A binder for this site on the P27 family phage terminase small subunit from Actinomycetes has to cover a long, largely helical surface where leucines, alanines and aromatic rings lie among arginines. It must bury the nonpolar groups while leaving the charges with water or a partner. Every effect on binding described here comes from a calculation on predicted structures, and none from an experiment.

Target sequence: MTDTAPTPAPAPATLGEHGAALWDRLLTHLTFDVHELVILATACAMADKIAALDAAVAEDGYMVTSARGARRVHPAIAESRQLALAQARIFVALRVPQGYSTSQTPSGPLRQAQRRGMRGVQQLPRSA

Starting design, a 64-residue minibinder: GDSDDAKEDLKELQEVQEYFAKAKEEAEKDGDEDFVELYDDFREILQPKIDVIIKSFEEEDDDE

This is the structural model for those sequences.
Amino acid sequence: MTDTAPTPAPAPATLGEHGAALWDRLLTHLTFDVHELVILATACAMADKIAALDAAVAEDGYMVTSARGARRVHPAIAESRQLALAQARIFVALRVPQGYSTSQTPSGPLRQAQRRGMRGVQQLPRSA
Amino acid sequence: GDSDDAKEDLKELQEVQEYFAKAKEEAEKDGDEDFVELYDDFREILQPKIDVIIKSFEEEDDDE
């Protein structure tokens, strides 16, 4: 019947080399919902920025000299760190997909998921 | 300062790494191989950034 597995969602065209590679790598493991794909695209875009900032540090060195001759840590290091932290928070959010449960709901009460907007917004009338 | 912020950020990143290590163990118990691989990939992506942050502390301290 099917001669190939379903093709994963293609990487957004706005992603660079590092972002697209990350996107493709992560989609080999799971199919993500639409809202998860939006979050994933953000994490992948961060990978492109992180790579660019790290390249600047590799070229300029960890310490740079100010106009007054003072030595300071390259500002891209702090920015890259902040992006990596934001990316890590996205990975944590993706660990528990809203529409996918492998064992049960997340540990502890999942207050906002009890009445997800998808079901409340849809509000099916009794007449079908 | 910035050094204190970086230490707090490093701590959070290391906590995320431990979080995914535990999540991987849970997925292994459940037999969810796709989640095991996902969590391993997350940890593999984050570890080099943790290493760079630790190295930046060593570079900053060497200038003292």

The binder's first helix runs along the target's Arg81, Leu85, Val92 and Arg95. Its second stretches from the target's His29 and Leu30, past Phe91, to Tyr62. Edits always refer to the binder, and each variant is compared with the reference, the best design so far.

The first variant combines A6W and I45L, and predicted affinity decreases sharply. In the reference, binder Ala6 lies against target Arg81, and binder Ile45 touches the target's Leu22 and Phe91. The variant has no reliable docked position, so crowding by the tryptophan is only a guess.

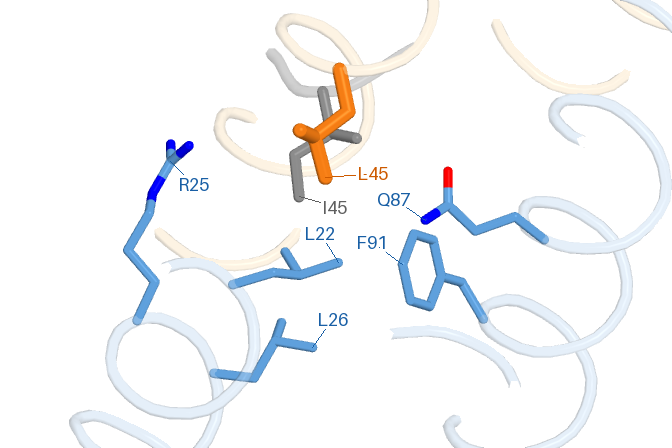
I45L near target Leu22, Gln87 and Phe91, with the old side chain gray, the new one orange and target residues blue. In every panel, a dashed line is a polar contact in that particular model; only those that persist from model to model count as bonds in the text.

With L13I, Y19D and I45K, the design is a far poorer predicted binder, again without a dependable pose. The original side chains cover the target's Leu85, Val92 and Arg95, and Leu22 and Phe91, respectively. Two edits bring charges to partly or wholly nonpolar contacts, a plausible cost, though none is tested alone.

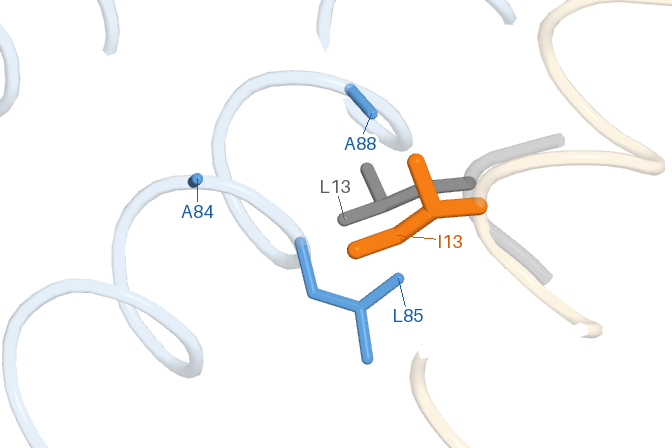
L13I, overlaid on the reference pose, near target Ala84, Leu85 and Ala88.

E12D with K55L leaves predicted affinity about the same, and the reference stays. The shorter aspartate still forms the salt bridge to target Arg89, while the leucine gives up the lysine's contact with target Tyr62. The binder shifts, trading some first-helix contacts for others.

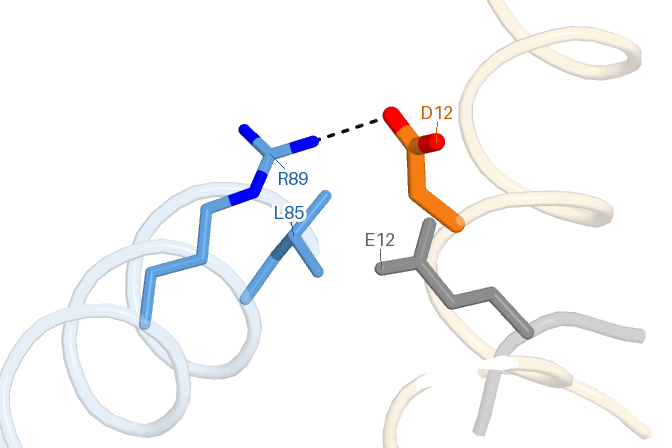
E12D beside target Leu85 and Arg89.

When F20H and L38F are paired, the modelled interface deteriorates severely, and the binder cannot be placed with confidence. Binder Phe20 had rested on the target's Phe91, Val92 and Arg95, and binder Leu38 on its His29 and Leu30. Either a more polar ring at the first site or extra bulk at the second could be responsible.

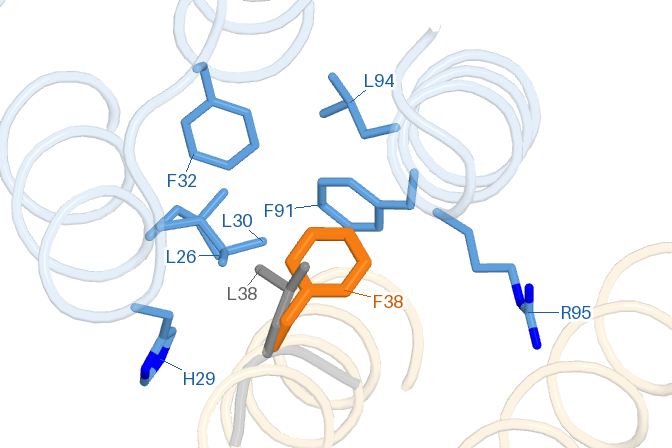
L38F, overlaid on the reference pose, near target Leu26, His29, Leu30 and Phe32.

V52I alone gives a better predicted binder and becomes the reference. On the second helix, the valine only grazes target Tyr62, whereas isoleucine settles against both that ring and target Ile77. Binder Ser56 now reaches the same isoleucine. One added methylene appears to fill spare room in a hydrophobic patch.

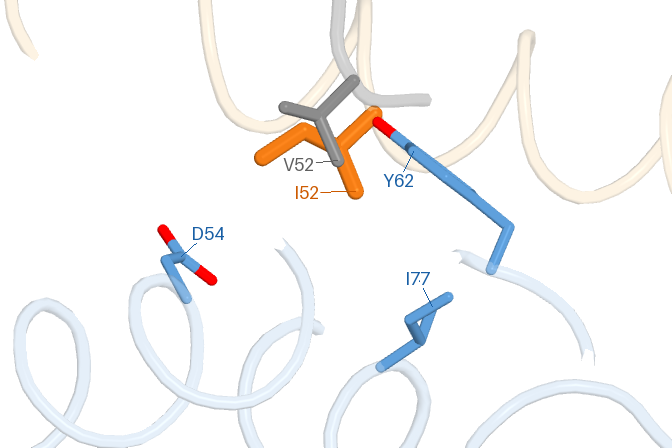
V52I with target Asp54, Tyr62 and Ile77.

Next come D34G, K55R and D63M, and predicted affinity increases, so all three are carried forward. Binder position 34 loses a contact with target Arg116, and the new arginine at 55 stays on target Tyr62. Near the binder's C terminus, methionine lies against the target's Met63 and Arg71, giving up the aspartate's salt bridge to that arginine. Binder Leu38 also gains target Leu26. Better nonpolar packing may outweigh the lost ion pair, but the credit cannot be divided.

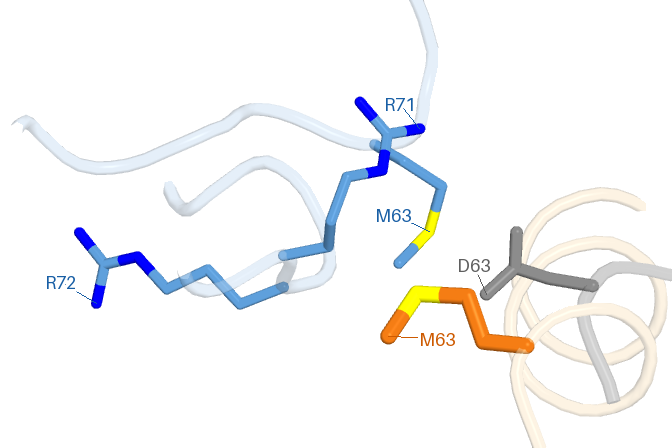
D63M near target Met63, Arg71 and Arg72.

The variant carrying only V16L is predicted to bind more weakly. The valine, midway along the first helix, touches the target's Ala88 and Val92, but leucine keeps only the alanine. The pose moves, and binder Glu26 loses its salt bridge to target Arg95. Here an added methylene seems to disturb a fit that is already close.

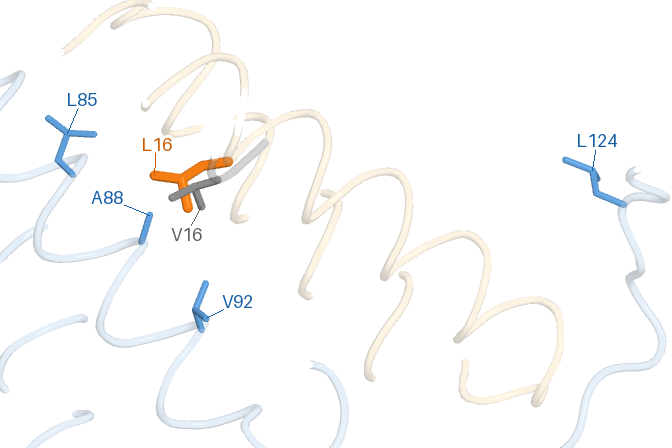
V16L near target Leu85, Ala88 and Val92.

L38F together with F42Y makes a much poorer predicted binder. The new phenylalanine reaches target Phe91 but leaves His29. The tyrosine hydrogen-bonds to target Gln87 and the backbone of Ala88, yet loses the original ring's contact with target Leu26. The binder shifts and its Ile45 leaves target Phe91, suggesting that the new bonds do not repay the disturbed packing.

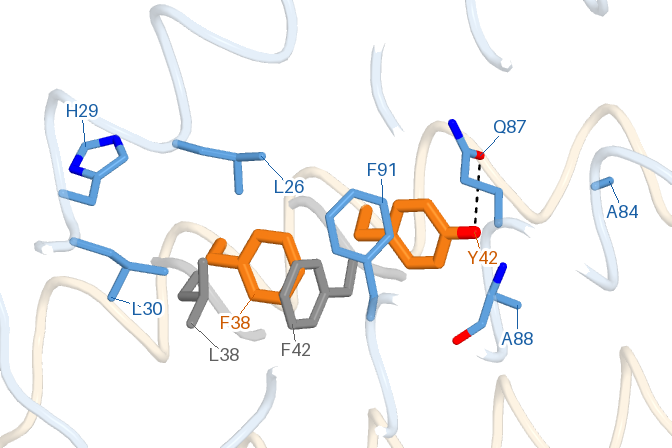
L38F and F42Y among target Leu26, Leu30, Gln87, Ala88 and Phe91.

With I45T and K49E, the modelled interface improves, and this variant becomes the reference. Threonine keeps target Phe91 but lets go of Leu22. Glutamate stays against the target's Ile50 and Ala84, but loses the lysine's hydrogen bond to target Ser80 and replaces its salt bridge to target Asp54 with a close pair of like charges. Binder Tyr39 gains a hydrogen bond to target Arg95, but overall the contacts do not explain the gain.

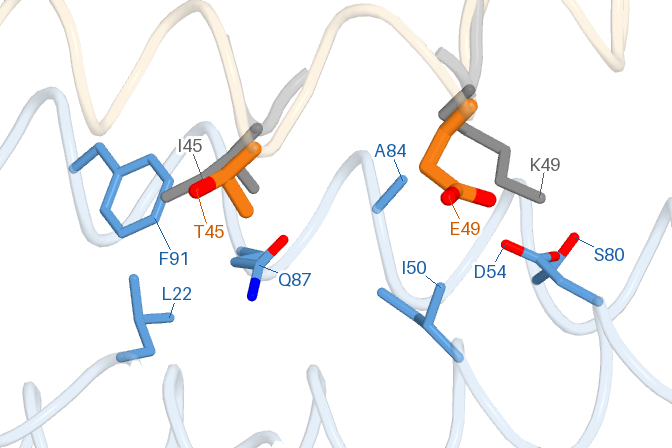
K49E and I45T near target Leu22, Ile50, Asp54, Ala84 and Phe91.

Predicted affinity decreases steeply with D9E and E59L. Both positions keep their partners: the first still forms a salt bridge to target Arg81, and the second still touches the target's Tyr62 and Met63. The pose changes, however, and binder Phe20 comes off target Phe91. The longer acid may push the first helix out of place, although the leucine could also contribute.

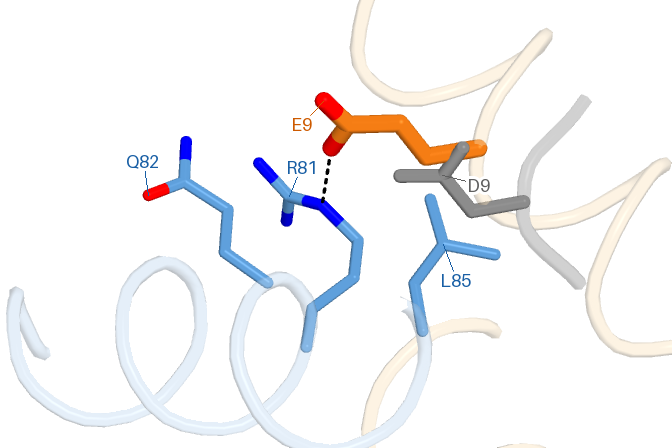
D9E near target Arg81, Gln82 and Leu85.

The combination of L13V, E26Y and I52N is predicted to bind far more weakly and yields no trustworthy pose. It shortens the side chain on target Leu85, removes the acid paired with target Arg95, and puts an amide where isoleucine met the target's Tyr62 and Ile77. Any of these could be costly.

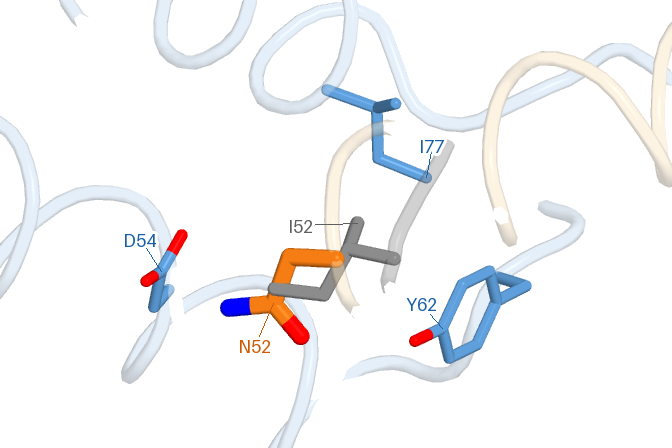
I52N, overlaid on the reference pose, near target Asp54, Tyr62 and Ile77.

K22S and L38Q together cause a large decrease in predicted affinity, with the binder's placement left uncertain. Binder Lys22 has no persistent target contact, whereas binder Leu38 sits on the target's Leu26 and Leu30. A polar amide against two leucines is the likelier problem, though the serine could also weaken its helix.

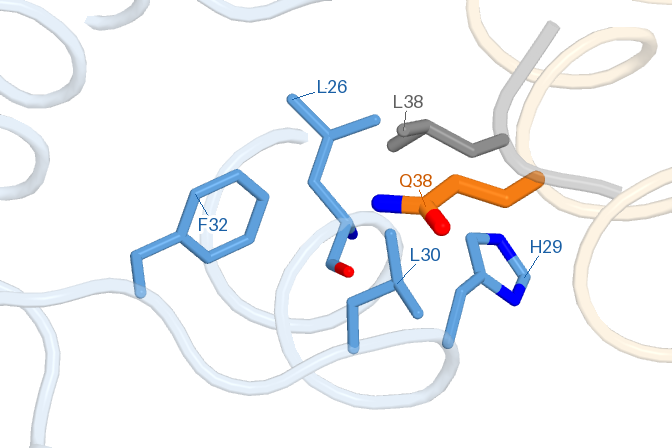
L38Q, overlaid on the reference pose, near target Leu26, His29 and Leu30.

For D30N, S56G and M63S, the modelled interface deteriorates greatly. Binder position 30 has no lasting target contact in either form. Glycine exchanges the serine's packing on the target's Tyr62 and Ile77 for a backbone hydrogen bond to the tyrosine, and the new serine loses the target's Met63 and Arg71. The whole binder shifts, perhaps because this end of the second helix has lost its hold.

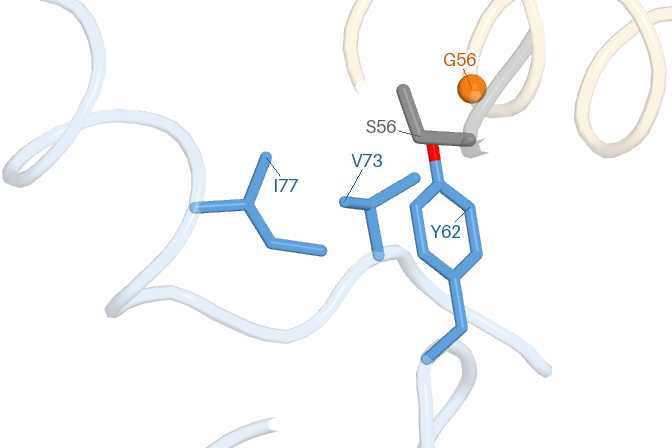
S56G near target Tyr62, Val73 and Ile77.

Pairing D9E with V16L gives a far poorer predicted binder. The glutamate again keeps its salt bridge to target Arg81, and the leucine again misses target Val92. As in the earlier D9E variant, the binder's Ala6, Tyr19 and Phe20 lose the target's Arg81, Arg95 and Phe91, respectively. That repetition casts suspicion on the longer acid, without isolating it.

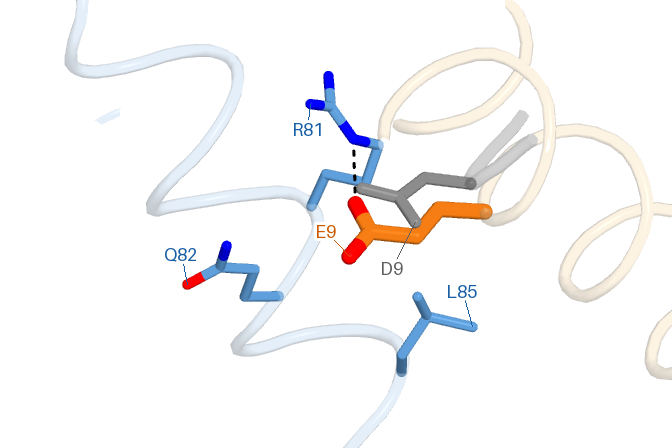
D9E with target Arg81, Gln82 and Leu85.

L38I leaves the modelled interface essentially as good as before, and the reference is retained. Isoleucine preserves the contacts with the target's Leu26 and Leu30 and adds His29. This site evidently accepts either branching pattern in an aliphatic side chain of this size.

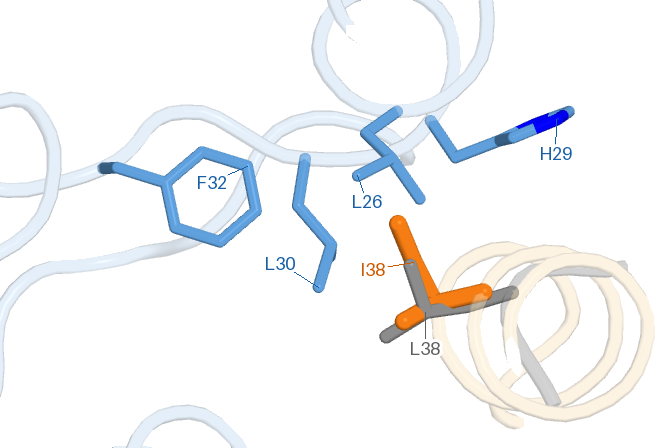
L38I near target Leu26, His29, Leu30 and Phe32.

A variant with F35H, F42L and E49M is predicted to bind much more weakly. The histidine leaves target Leu30 for Tyr100, and the leucine keeps target Phe91 but loses Leu26. Methionine removes the like-charge pairing with target Asp54, while trading target Ile50 for Ser80. Any electrostatic relief seems to be outweighed as the two phenylalanines go and the pose moves.

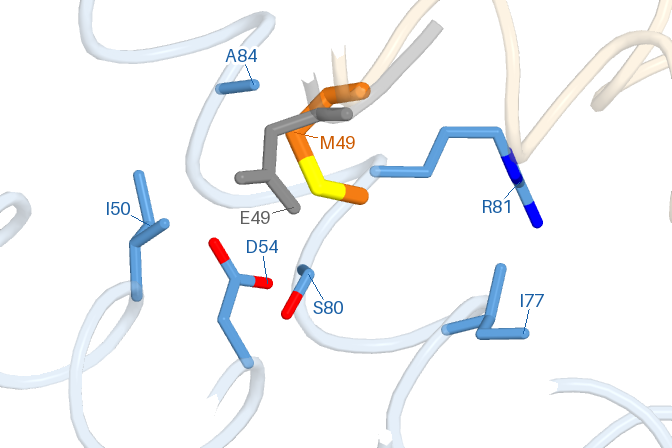
E49M near target Ile50, Asp54, Ser80 and Ala84.

With I53T alone, predicted affinity decreases drastically. Threonine still touches target Arg81, but the binder shifts, and its Ala6, Val16 and Tyr19 lose the target's Arg81, Val92 and Arg95, respectively. The isoleucine may cover the arginine's aliphatic stem and brace the two binder helices in a way that a smaller, polar residue cannot.

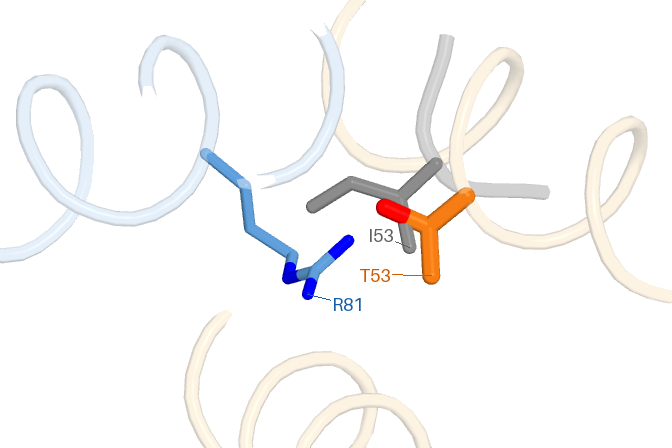
I53T beside target Arg81.

The best design overall carries V52I, D34G, K55R, D63M, I45T and K49E. It is a far better predicted binder than the start, and its interface is modelled with confidence.

Final design: GDSDDAKEDLKELQEVQEYFAKAKEEAEKDGDEGFVELYDDFRETLQPEIDIIIRSFEEEDDME

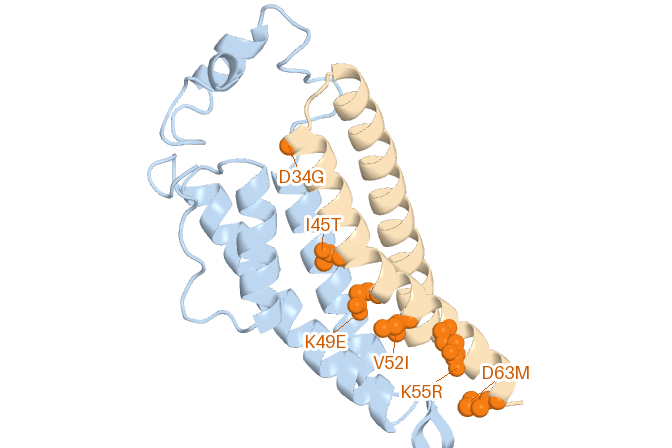
The final complex, with the target pale blue, the binder pale orange and side chains that differ from the start as orange spheres.

The predictions favor a binder that covers this target's nonpolar patches with closely sized side chains. The clearest evidence comes from single edits: isoleucine over valine at binder position 52, against the target's Tyr62 and Ile77; isoleucine over threonine at 53, against its Arg81; and valine over leucine at 16, against its Ala88 and Val92. At 38, either leucine or isoleucine suits the target's Leu26 and Leu30.

Less directly, they favor keeping the binder's Phe20 and Phe42 around target Phe91, its Leu13 on target Leu85, and its methionine at 63 beside the target's Met63 and Arg71. Acids at binder positions 9, 12, 26 and 41 pair with the target's Arg81, Arg89, Arg95 and Arg25, respectively, with aspartate the safer choice at 9. Threonine at 45 and glutamate at 49 are supported only as a pair.

The changes to avoid are added bulk where the fit is already close and polar groups in place of the main hydrophobic contacts. An extra hydrogen bond or a preserved salt bridge offers little assurance in these models when the helices shift out of position.